Client: This site on a DinI family protein mixes greasy tryptophan and leucine side chains with aspartates, amides and an arginine. How does an antibody Fv cover the hydrophobic parts while satisfying the polar groups between them?

The target is: MRIEIMLVKNQKTSQSVVDAFREEVDKRVIALFPNAVVQVRQGSYNKIEMPGVEVDEDRRRLNDLLQNVWADDSWLH

The starting Fv is: VH: QVQLVQSGAEVKKPGSSVKVSCKASGGSISNFLIHWVRQAPGQGLEWIGRINLSSGNTNYNQKFKGRATITADKSTSTAYMELSSLRSEDTAVYYCARFQTKGGQLLNYWGQGTLVTVSS VL: QIQLTQSPSSLSASVGDRVTITCSASSSLFGIYWYQQKPGKAPKAWIYYTDRLASGVPSRFSGSGSGTDYTLTISSLQPEDFATYYCQQLSLGLATFGGGTKVEIK

The two are predicted to dock like this:
């Protein structure tokens, strides 16, 4: 199971924000899917890809988790 | 069944300040975000800012920086929005709202709104 | 700060018509929310995470889109759908609303 996240590159998404985001996502994803691998990179736009996640409910749970983390800032320090 | 209950309508003079309260009831305030949104008569929704009730952390719409102050009282589960240097164009209904999801459940609640009228 | 542009600002349509409302973002999003507001009332959550209907929302409503371009569609307009619809984004503790689309029934 692989989750690939692209974060749009701008002044709000510094490397420290990216690192904190990845840490929080790793923590929450591993709690649901212990064998999952999360990759976060920066690029031209925000995108979530879940190659090899075949169960629709698993994709929905992961998407909900990721959007909930992104909408909040409690994980920033 | 969380409810957001706001303070009553206010009539203010230009140059003064207003402080609107928003009490969250019926649940835990852990990681509870309260957003403030206003709507002038006949106009759209305008986001002012938000606060985390448990941590006190805030974010503001840049348009309102310097005039809006959002605070929280954890012991009463209440958020406050204070707007200073009021002008007639600040006449609006002021809403507090929650925009979150927890455990797949949509947590989207709006207070009843507080009409603030600024007139001489 | 992310800008959301809704189109059209208003529309008038007949019962049974298919209605499409668009929301364009100045920066790529992970998804958006849609709200319905009737006169004198607070807005109600209508669609969240781009395509998920809030509880009690009729199945004639749907949402779609990705990146910077999103839509709300009403497949067969009903008289009770008269309202103003707003799109909204949430990111890193910040929120933005679109300017709204007023839907009037002929």
């Amino acid at each position: 199971m692989r989750i690939e996240i692209m974060l749009v590159k701008n002044q709000k998404t510094s490397q420290s924000v990216v690192d904190a985001f990845r840490e929080e996502v790793d923590k929450r994803v591993i709690a649901l899917f212990p064998n999952a691998v999360v990759q976060v990179r920066q690029g031209s736009y925000n995108k979530i890809e879940m190659p090899g996640v075949e169960v629709d409910e698993d994709r929905r749970r992961l998407n909900d988790l990721l959007q909930n983390v992104w909408a909040d800032d409690s994980w920033l320090h | 069944q969380v409810q957001l209950v706001q303070s009553g309508a206010e009539v203010k003079k230009p140059g003064s300040s207003v402080k609107v309260s928003c009490k969250a009831s019926g649940g835990s305030i852990s990681n509870f975000l309260i957003h403030w949104v206003r709507q002038a008569p006949g106009q759209g929704l305008e986001w002012i800012g938000r606060i985390n009730l448990s941590s006190g952390n805030t974010n503001y719409n840049q348009k309102f920086k310097g005039r809006a102050t959002i605070t929280a009282d954890k012991s009463t589960s209440t958020a406050y929005m204070e707007l200073s240097s009021l002008r007639s164009e600040d006449t609006a209904v002021y809403y507090c709202a929650r925009f979150q999801t927890k455990g797949g459940q949509l947590l989207n609640y709006w207070g009843q709104g507080t009409l603030v009228t600024v007139s001489s | 700060q992310i800008q959301l542009t809704q189109s059209p600002s208003s529309l008038s349509a007949s019962v049974g018509d298919r209605v499409t409302i668009t929301c364009s973002a100045s920066s790529s999003l992970f998804g958006i929310y849609w709200y319905q507001q009737k006169p004198g009332k607070a807005p109600k959550a209508w669609i969240y995470y781009t395509d998920r209907l809030a509880s009690g929302v009729p199945s004639r409503f749907s949402g779609s889109g990705s990146g910077t371009d999103y839509t709300l569609t009403i497949s067969s307009l009903q008289p009770e759908d008269f309202a103003t619809y707003y799109c909204q984004q949430l990111s890193l503790g910040l929120a933005t609303f679109g300017g709204g689309t007023k839907v009037e029934i002929k």

Consultant: However believable they seem, the structures and binding effects here are all computed, not measured. H: and L: mark the antibody's heavy and light chains, target residues have no prefix, and numbering is sequential along each chain. Each round is compared with the template, the best design so far.

Client: Would you expect L:Phe30Ile to destabilise the complex?

Consultant: Yes, it is likely destabilised. In CDR-L1, the phenylalanine ring lies against Ile5, Leu7, Asn46, Lys47, Ile48 and Trp70. Isoleucine no longer reaches Ile5, Leu7 or Lys47, and a backbone hydrogen bond to Gln67 goes. Hydrophobicity without the ring's reach seems insufficient.

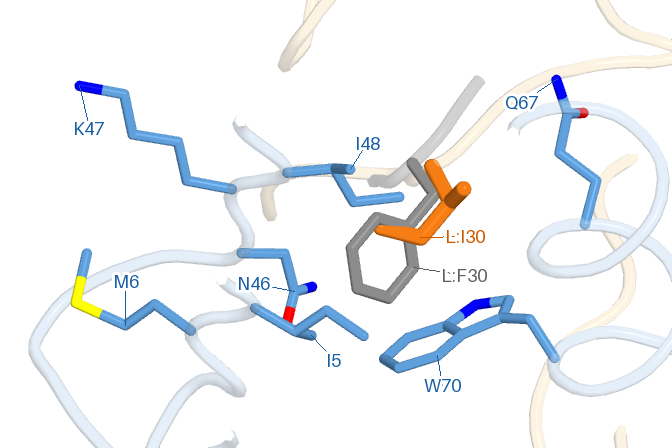
L:Phe30Ile near Ile5, Asn46, Ile48 and Trp70, with the old side chain gray, the new one orange and target residues blue. In every panel, a dashed line is a polar contact in that particular model; the text counts only contacts that most of the models share.

Client: Would H:Phe99Gly + H:Gly103Thr be expected to raise or lower binding?

Consultant: Raise it, most likely, so this becomes the template. Neither CDR-H3 position holds a lasting target contact before or after. Elsewhere, L:Ser91 gains a hydrogen bond to Trp70, L:Phe30 trades Ile48 for Leu66, and H:Asn31 loses its bond to Asp72. Moving a glycine may reshape the loop, but the contacts offer no clear explanation.

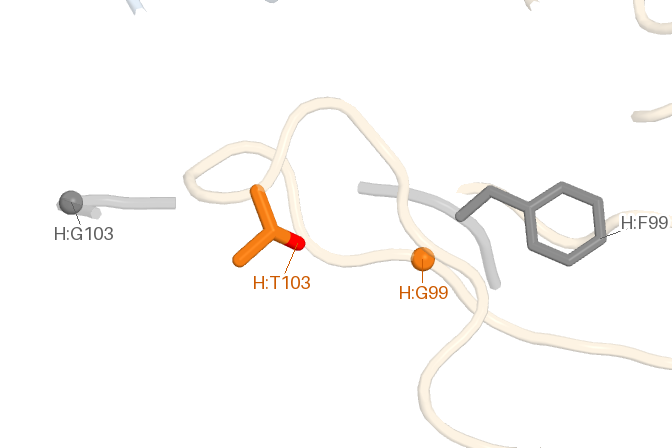
H:Phe99Gly + H:Gly103Thr, with the old binder laid onto the new pose and no target residue near enough to draw.

Client: Is L:Thr50Tyr + L:Arg52His bad news for predicted binding?

Consultant: Yes, very bad news in the predictions. In CDR-L2, histidine still rests against Arg60 but loses arginine's salt bridge to Asp64, while tyrosine gives up threonine's faint touch on Gln67. A shorter, mostly neutral side chain plausibly suits the aspartate less, though either mutation could contribute.

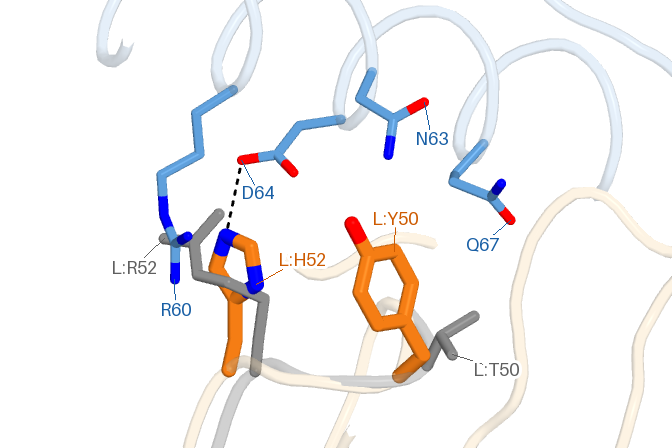
L:Thr50Tyr + L:Arg52His near Arg60, Asp64 and Gln67.

Client: Would L:Phe30Val + L:Leu92Val destabilise the complex?

Consultant: Yes, it is likely much destabilised. Of the ring's broad contacts, L:Val30 keeps only Trp70. In CDR-L3, L:Val92 preserves leucine's contacts with Trp70 and Trp75 and adds Leu76. Given the isoleucine result, suspicion falls mainly on the missing ring.

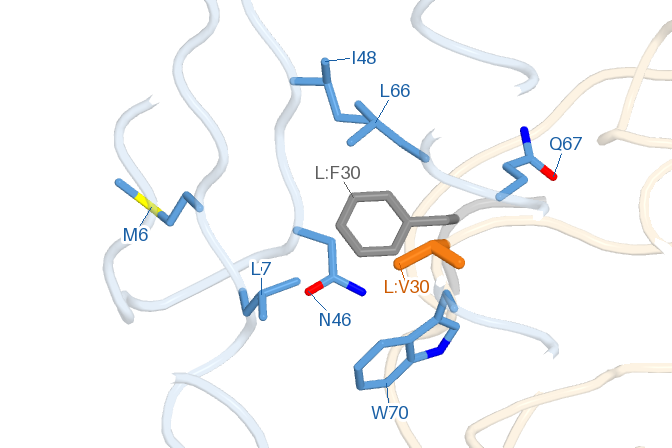
L:Phe30Val near Leu7, Asn46, Leu66 and Trp70.

Client: Relative to the template, would H:Leu33His + L:Ala95Ser be expected to raise or lower binding?

Consultant: Raise it, most likely, and both are carried forward. The CDR-H1 histidine grazes Asp72, where leucine has no settled contact; L:Ser95, like alanine, has none. Meanwhile L:Tyr49 gains packing and a hydrogen bond with Asn68, L:Thr50 bonds to Gln67, and L:Arg52 stops leaning on Arg60. The benefit may be an indirect improvement in CDR-L2's fit, and neither mutation can be credited alone.

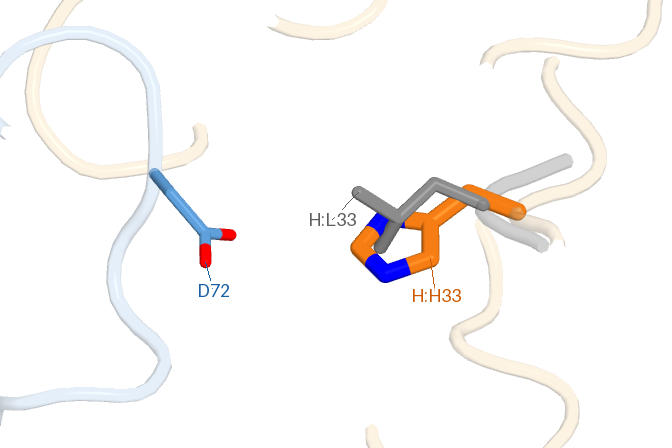
H:Leu33His beside Asp72.

Client: Is L:Ser28Leu + L:Arg52Asn bad news?

Consultant: Yes, predicted binding falls sharply. The CDR-L1 serine sits against Tyr45 and hydrogen-bonds with Asn46 through both backbone and side chain; leucine, lacking a hydroxyl, merely touches Asn46. L:Asn52 bonds to Arg60 but abandons the Asp64 salt bridge. New contacts elsewhere apparently cannot repay these polar losses.

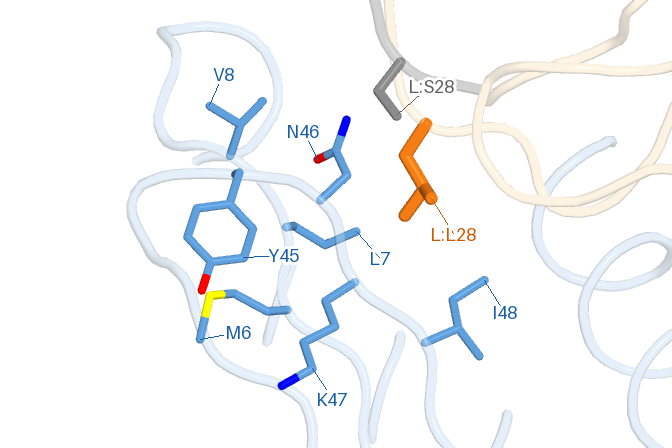
L:Ser28Leu near Val8, Tyr45 and Asn46.

Client: Would you expect H:Thr101Val + L:Leu94Gly to destabilise the complex?

Consultant: Yes, that is the prediction. Valine keeps the CDR-H3 backbone bond to Asn68 and adds contact with Asp72, while light position 94 has no steady partner either way. However, Asp73 loses its salt bridge with H:Arg50 and its hydrogen bond with H:Asn59. A new bond from H:His33 may be poor compensation for that carboxylate.

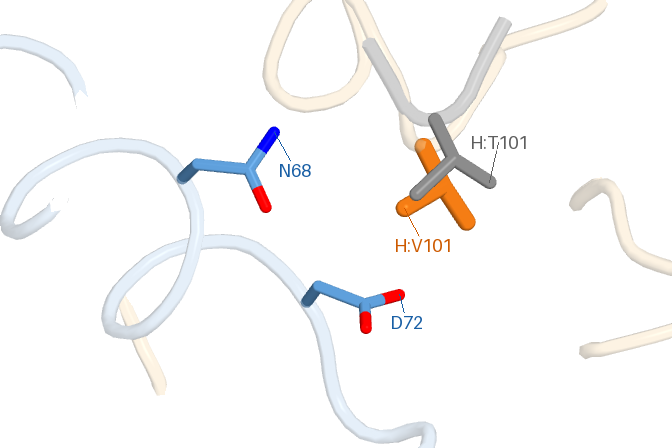
H:Thr101Val near Asn68 and Asp72.

Client: Is H:Gly104Asn + L:Ser28Gly predicted to raise or lower binding?

Consultant: Lower it, most likely. L:Gly28 retains the backbone bond to Asn46 but loses the hydroxyl's bond and the packing against Tyr45 and Asn46. H:Asn104 only brushes Asn68, whereas glycine also brushes Ala71. Serine's small polar side chain appears useful, although the pairing prevents certainty.

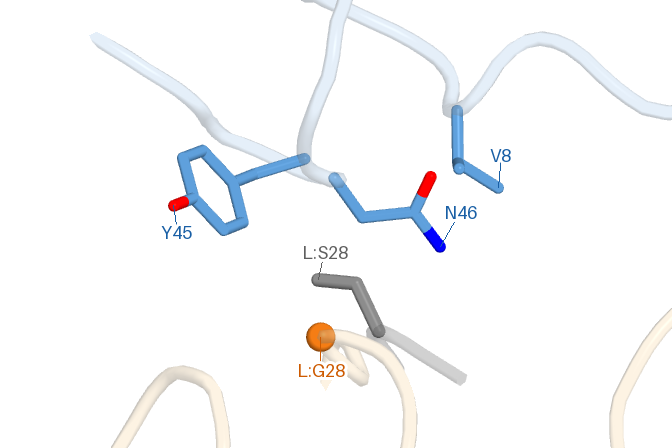
L:Ser28Gly near Val8, Tyr45 and Asn46.

Client: Is H:Gln105His bad news for modelled binding?

Consultant: No, it is predicted to be good news, and it joins the template. Glutamine at this CDR-H3 position has no lasting target contact. Histidine lies against Asp72 and hydrogen-bonds to it, and the H:Lys102 backbone gains a bond to Asn68. This mutation stands alone, so it earns the credit; its rigid ring probably presents a donor to the carboxylate better than flexible glutamine does.

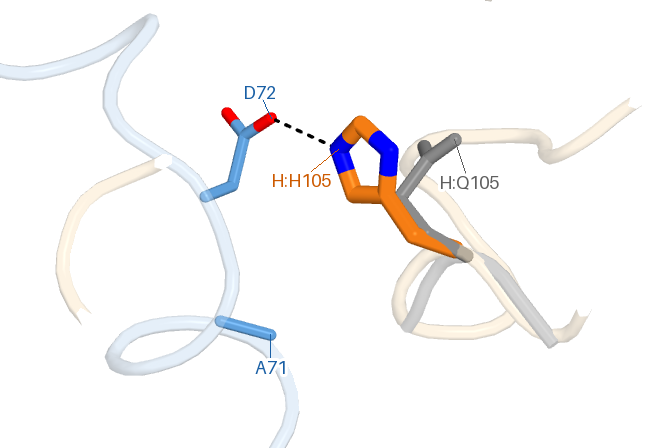
H:Gln105His near Ala71 and Asp72.

Client: Would H:His105Lys + L:Gly93Arg destabilise the complex?

Consultant: Yes, likely severely. No reliable bound arrangement emerges, so the new contacts are unknown. In the template, H:His105 engages Asp72, and L:Gly93 bonds backbone to backbone with Ala71. Arginine might crowd that close approach, but this is conjecture.

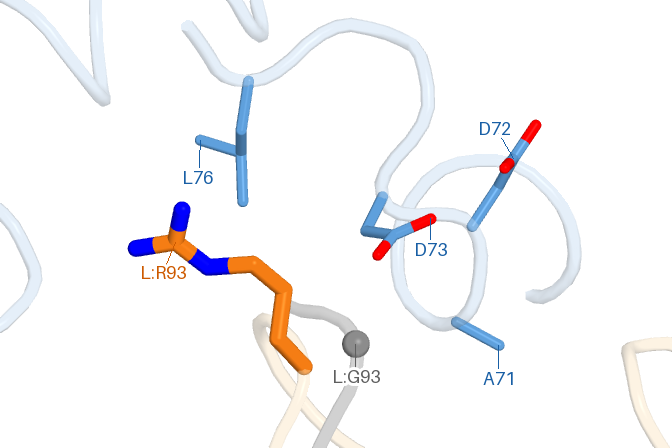
L:Gly93Arg near Ala71, Asp72, Asp73 and Leu76.

Client: Would L:Leu92Lys be expected to raise or lower binding?

Consultant: Lower it, most likely. Lysine keeps the backbone bond to Trp70 and the packing against Trp70 and Trp75, even adding Leu76, so lost contacts do not explain it. The probable cost is drawing a charged group out of water into hydrophobic surroundings.

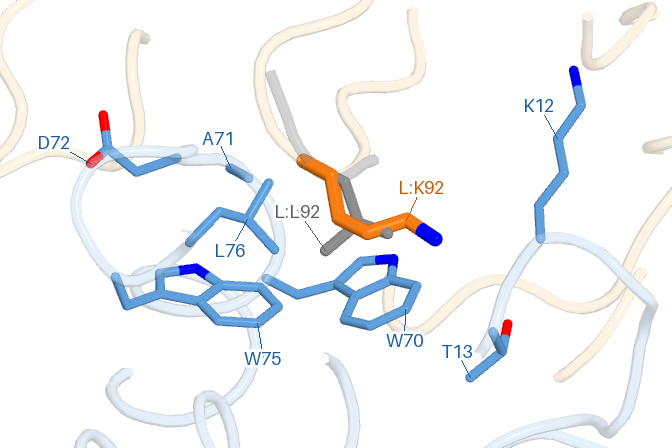
L:Leu92Lys near Lys12, Trp70, Trp75 and Leu76.

Client: Is H:Gly104Ser + L:Leu90Ser bad news?

Consultant: Yes, binding is expected to weaken. In CDR-L3, L:Ser90 still meets Ala71 but offers its methyl group less hydrophobic surface than leucine. H:Ser104 loses glycine's slight contact with Ala71, and the backbone bonds from H:Thr101 and H:Lys102 to Asn68 disappear. Poorer burial or a shifted loop could outweigh the contacts gained elsewhere.

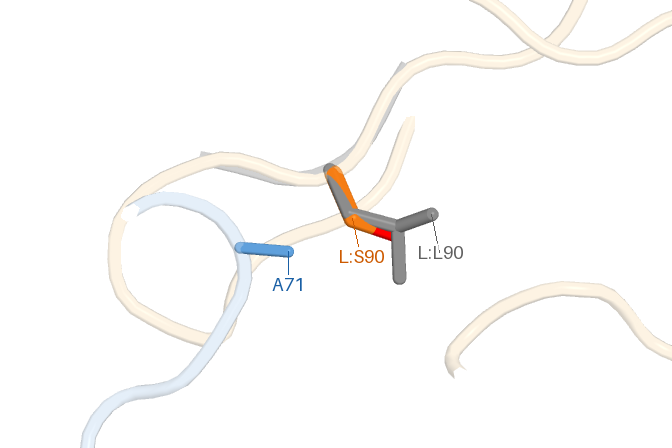
L:Leu90Ser beside Ala71.

Client: Would you expect L:Ser28Lys + L:Leu92Arg to destabilise the complex?

Consultant: Yes, a large loss of stability is predicted. L:Lys28 keeps Tyr45 and its own backbone bond to Asn46, but loses the hydroxyl's bond. L:Arg92 retains the tryptophans, reaches Val17 and bonds to the Lys12 backbone. That extra reach may matter less than placing positive charge beside a lysine and greasy side chains. The H:Asn59 bond to Asp73 also goes.

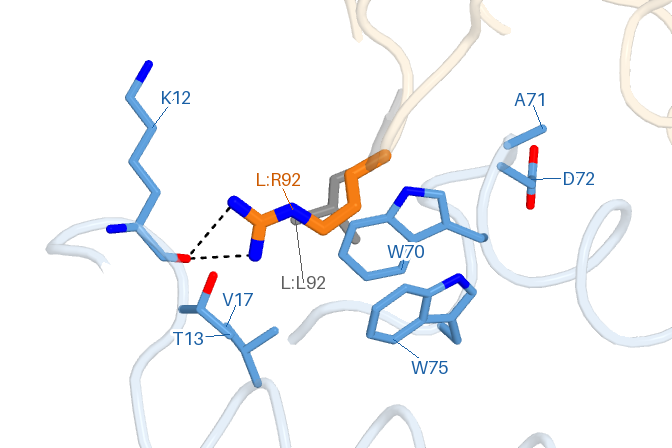
L:Leu92Arg near Lys12, Val17, Trp70 and Trp75.

Client: Is H:Thr101Asn + L:Tyr49Asn predicted to raise or lower binding?

Consultant: Lower it, most likely. Tyrosine spans Asp64, Gln67 and Asn68 along a target helix. The smaller L:Asn49 bonds to Asp64 but loses Asn68 and the backbone bond to Gln67. H:Asn101 also lets go of Asn68, and H:His105 shifts its hydrogen bond from Asp72 to the Asn68 backbone. Despite a new salt bridge between H:Arg50 and Asp72, the helix seems less well covered.

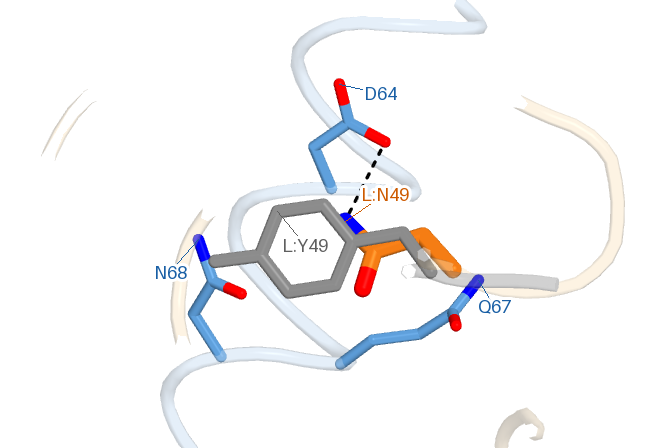
L:Tyr49Asn near Asp64, Gln67 and Asn68.

Client: Is L:Arg52Gln bad news for computed binding?

Consultant: Yes, the predicted loss is large. Glutamine removes the like-charge encounter with Arg60 but reduces the Asp64 salt bridge to a hydrogen bond. The neighbouring bridge from L:Asp51 to Arg60 also vanishes, as do bonds from L:Tyr49 and L:Thr50 to Gln67. Arginine's charge pairing appears to anchor the whole loop.

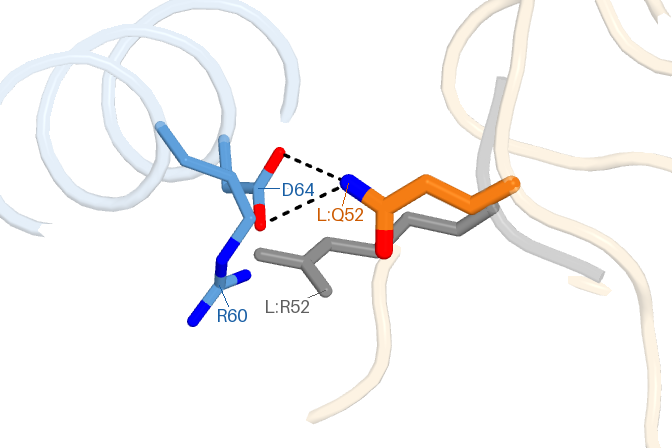
L:Arg52Gln near Arg60 and Asp64.

Client: Would L:Tyr33Pro + L:Ser91Ile destabilise the complex?

Consultant: Yes, it is likely greatly destabilised. Isoleucine stays against Trp70 but cannot make serine's hydrogen bond to it. Proline loses tyrosine's glancing contact with Ala71 and may distort the end of CDR-L1. H:His105 also loses its bond to Asp72, suggesting a wider disturbance from either mutation or both.

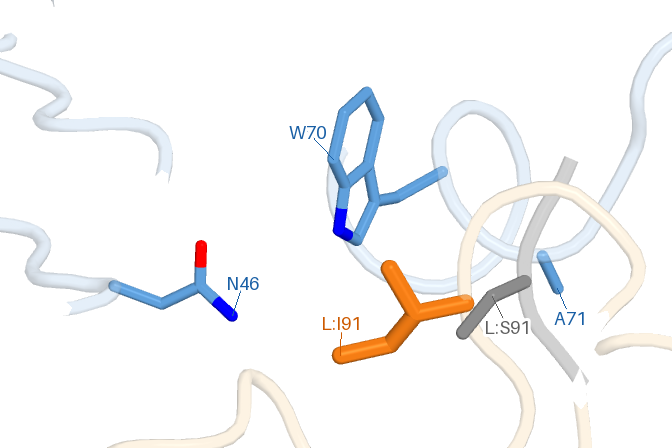
L:Ser91Ile near Asn46, Trp70 and Ala71.

Client: Would L:Gly31Leu be expected to raise or lower binding?

Consultant: Lower it greatly, most likely. Leucine presses against Gln67, which the CDR-L1 glycine only skims. Nearby contacts rearrange: L:Phe30 exchanges Leu66 for Ile48, L:Tyr49 loses its backbone bond to Gln67, and H:Gly104 replaces H:Thr101 in bonding to Asn68. There may be too little room for leucine, or the loop may need glycine's flexibility.

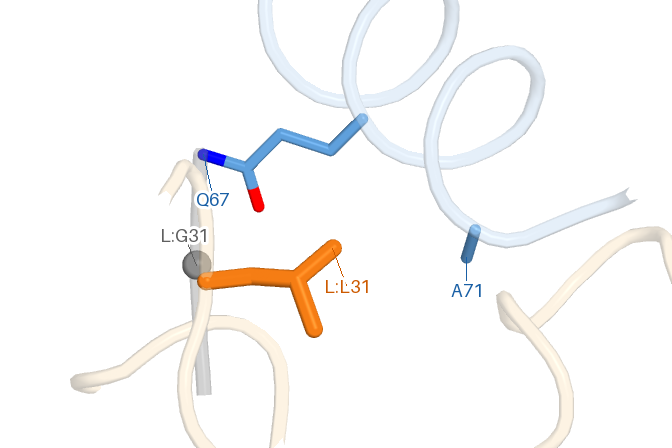
L:Gly31Leu near Gln67 and Ala71.

Client: Which design comes out best overall?

Consultant: The one carrying H:Leu33His + H:Phe99Gly + H:Gly103Thr + H:Gln105His + L:Ala95Ser. It is predicted to bind far better than the start, with a confidently modelled interface.

Its sequence is: VH: QVQLVQSGAEVKKPGSSVKVSCKASGGSISNFHIHWVRQAPGQGLEWIGRINLSSGNTNYNQKFKGRATITADKSTSTAYMELSSLRSEDTAVYYCARGQTKTGHLLNYWGQGTLVTVSS VL: QIQLTQSPSSLSASVGDRVTITCSASSSLFGIYWYQQKPGKAPKAWIYYTDRLASGVPSRFSGSGSGTDYTLTISSLQPEDFATYYCQQLSLGLSTFGGGTKVEIK

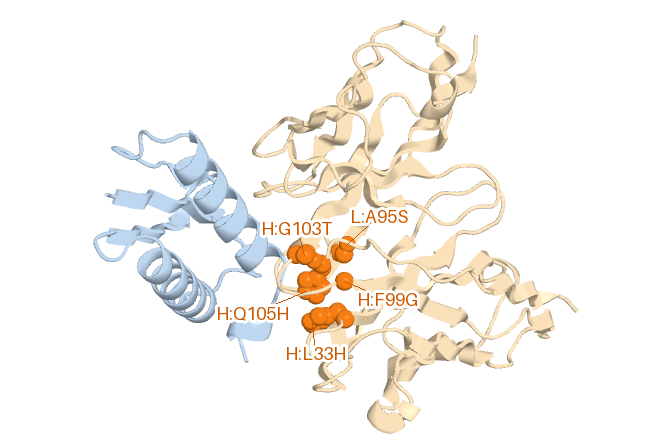
The whole final complex, with the target pale blue, the binder pale orange and side chains that differ from the start as orange spheres.

Client: What does this target want from a binder?

Consultant: The predictions favor an interface carried largely by the light chain. Single mutations give the clearest preferences: aromatic L:Phe30 reaching from Ile5 and Leu7 to Trp70, positive L:Arg52 facing Asp64, tiny L:Gly31 beside Gln67, uncharged L:Leu92 against the tryptophans, and H:His105 hydrogen-bonding to Asp72.

Paired mutations suggest, less firmly, keeping small hydroxyls at L:Ser28 and L:Ser91, the broad ring of L:Tyr49, hydrophobic L:Leu90 and compact L:Gly93. The favored models also keep H:Arg50 and H:Asn59 on Asp73, and the CDR-H3 backbone on Asn68.

They disfavor shrinking the aromatic anchor, neutralising the partner of Asp64, adding bulk at the closely approaching light-chain glycines, and putting positive charge against the tryptophans, even when it brings extra contacts.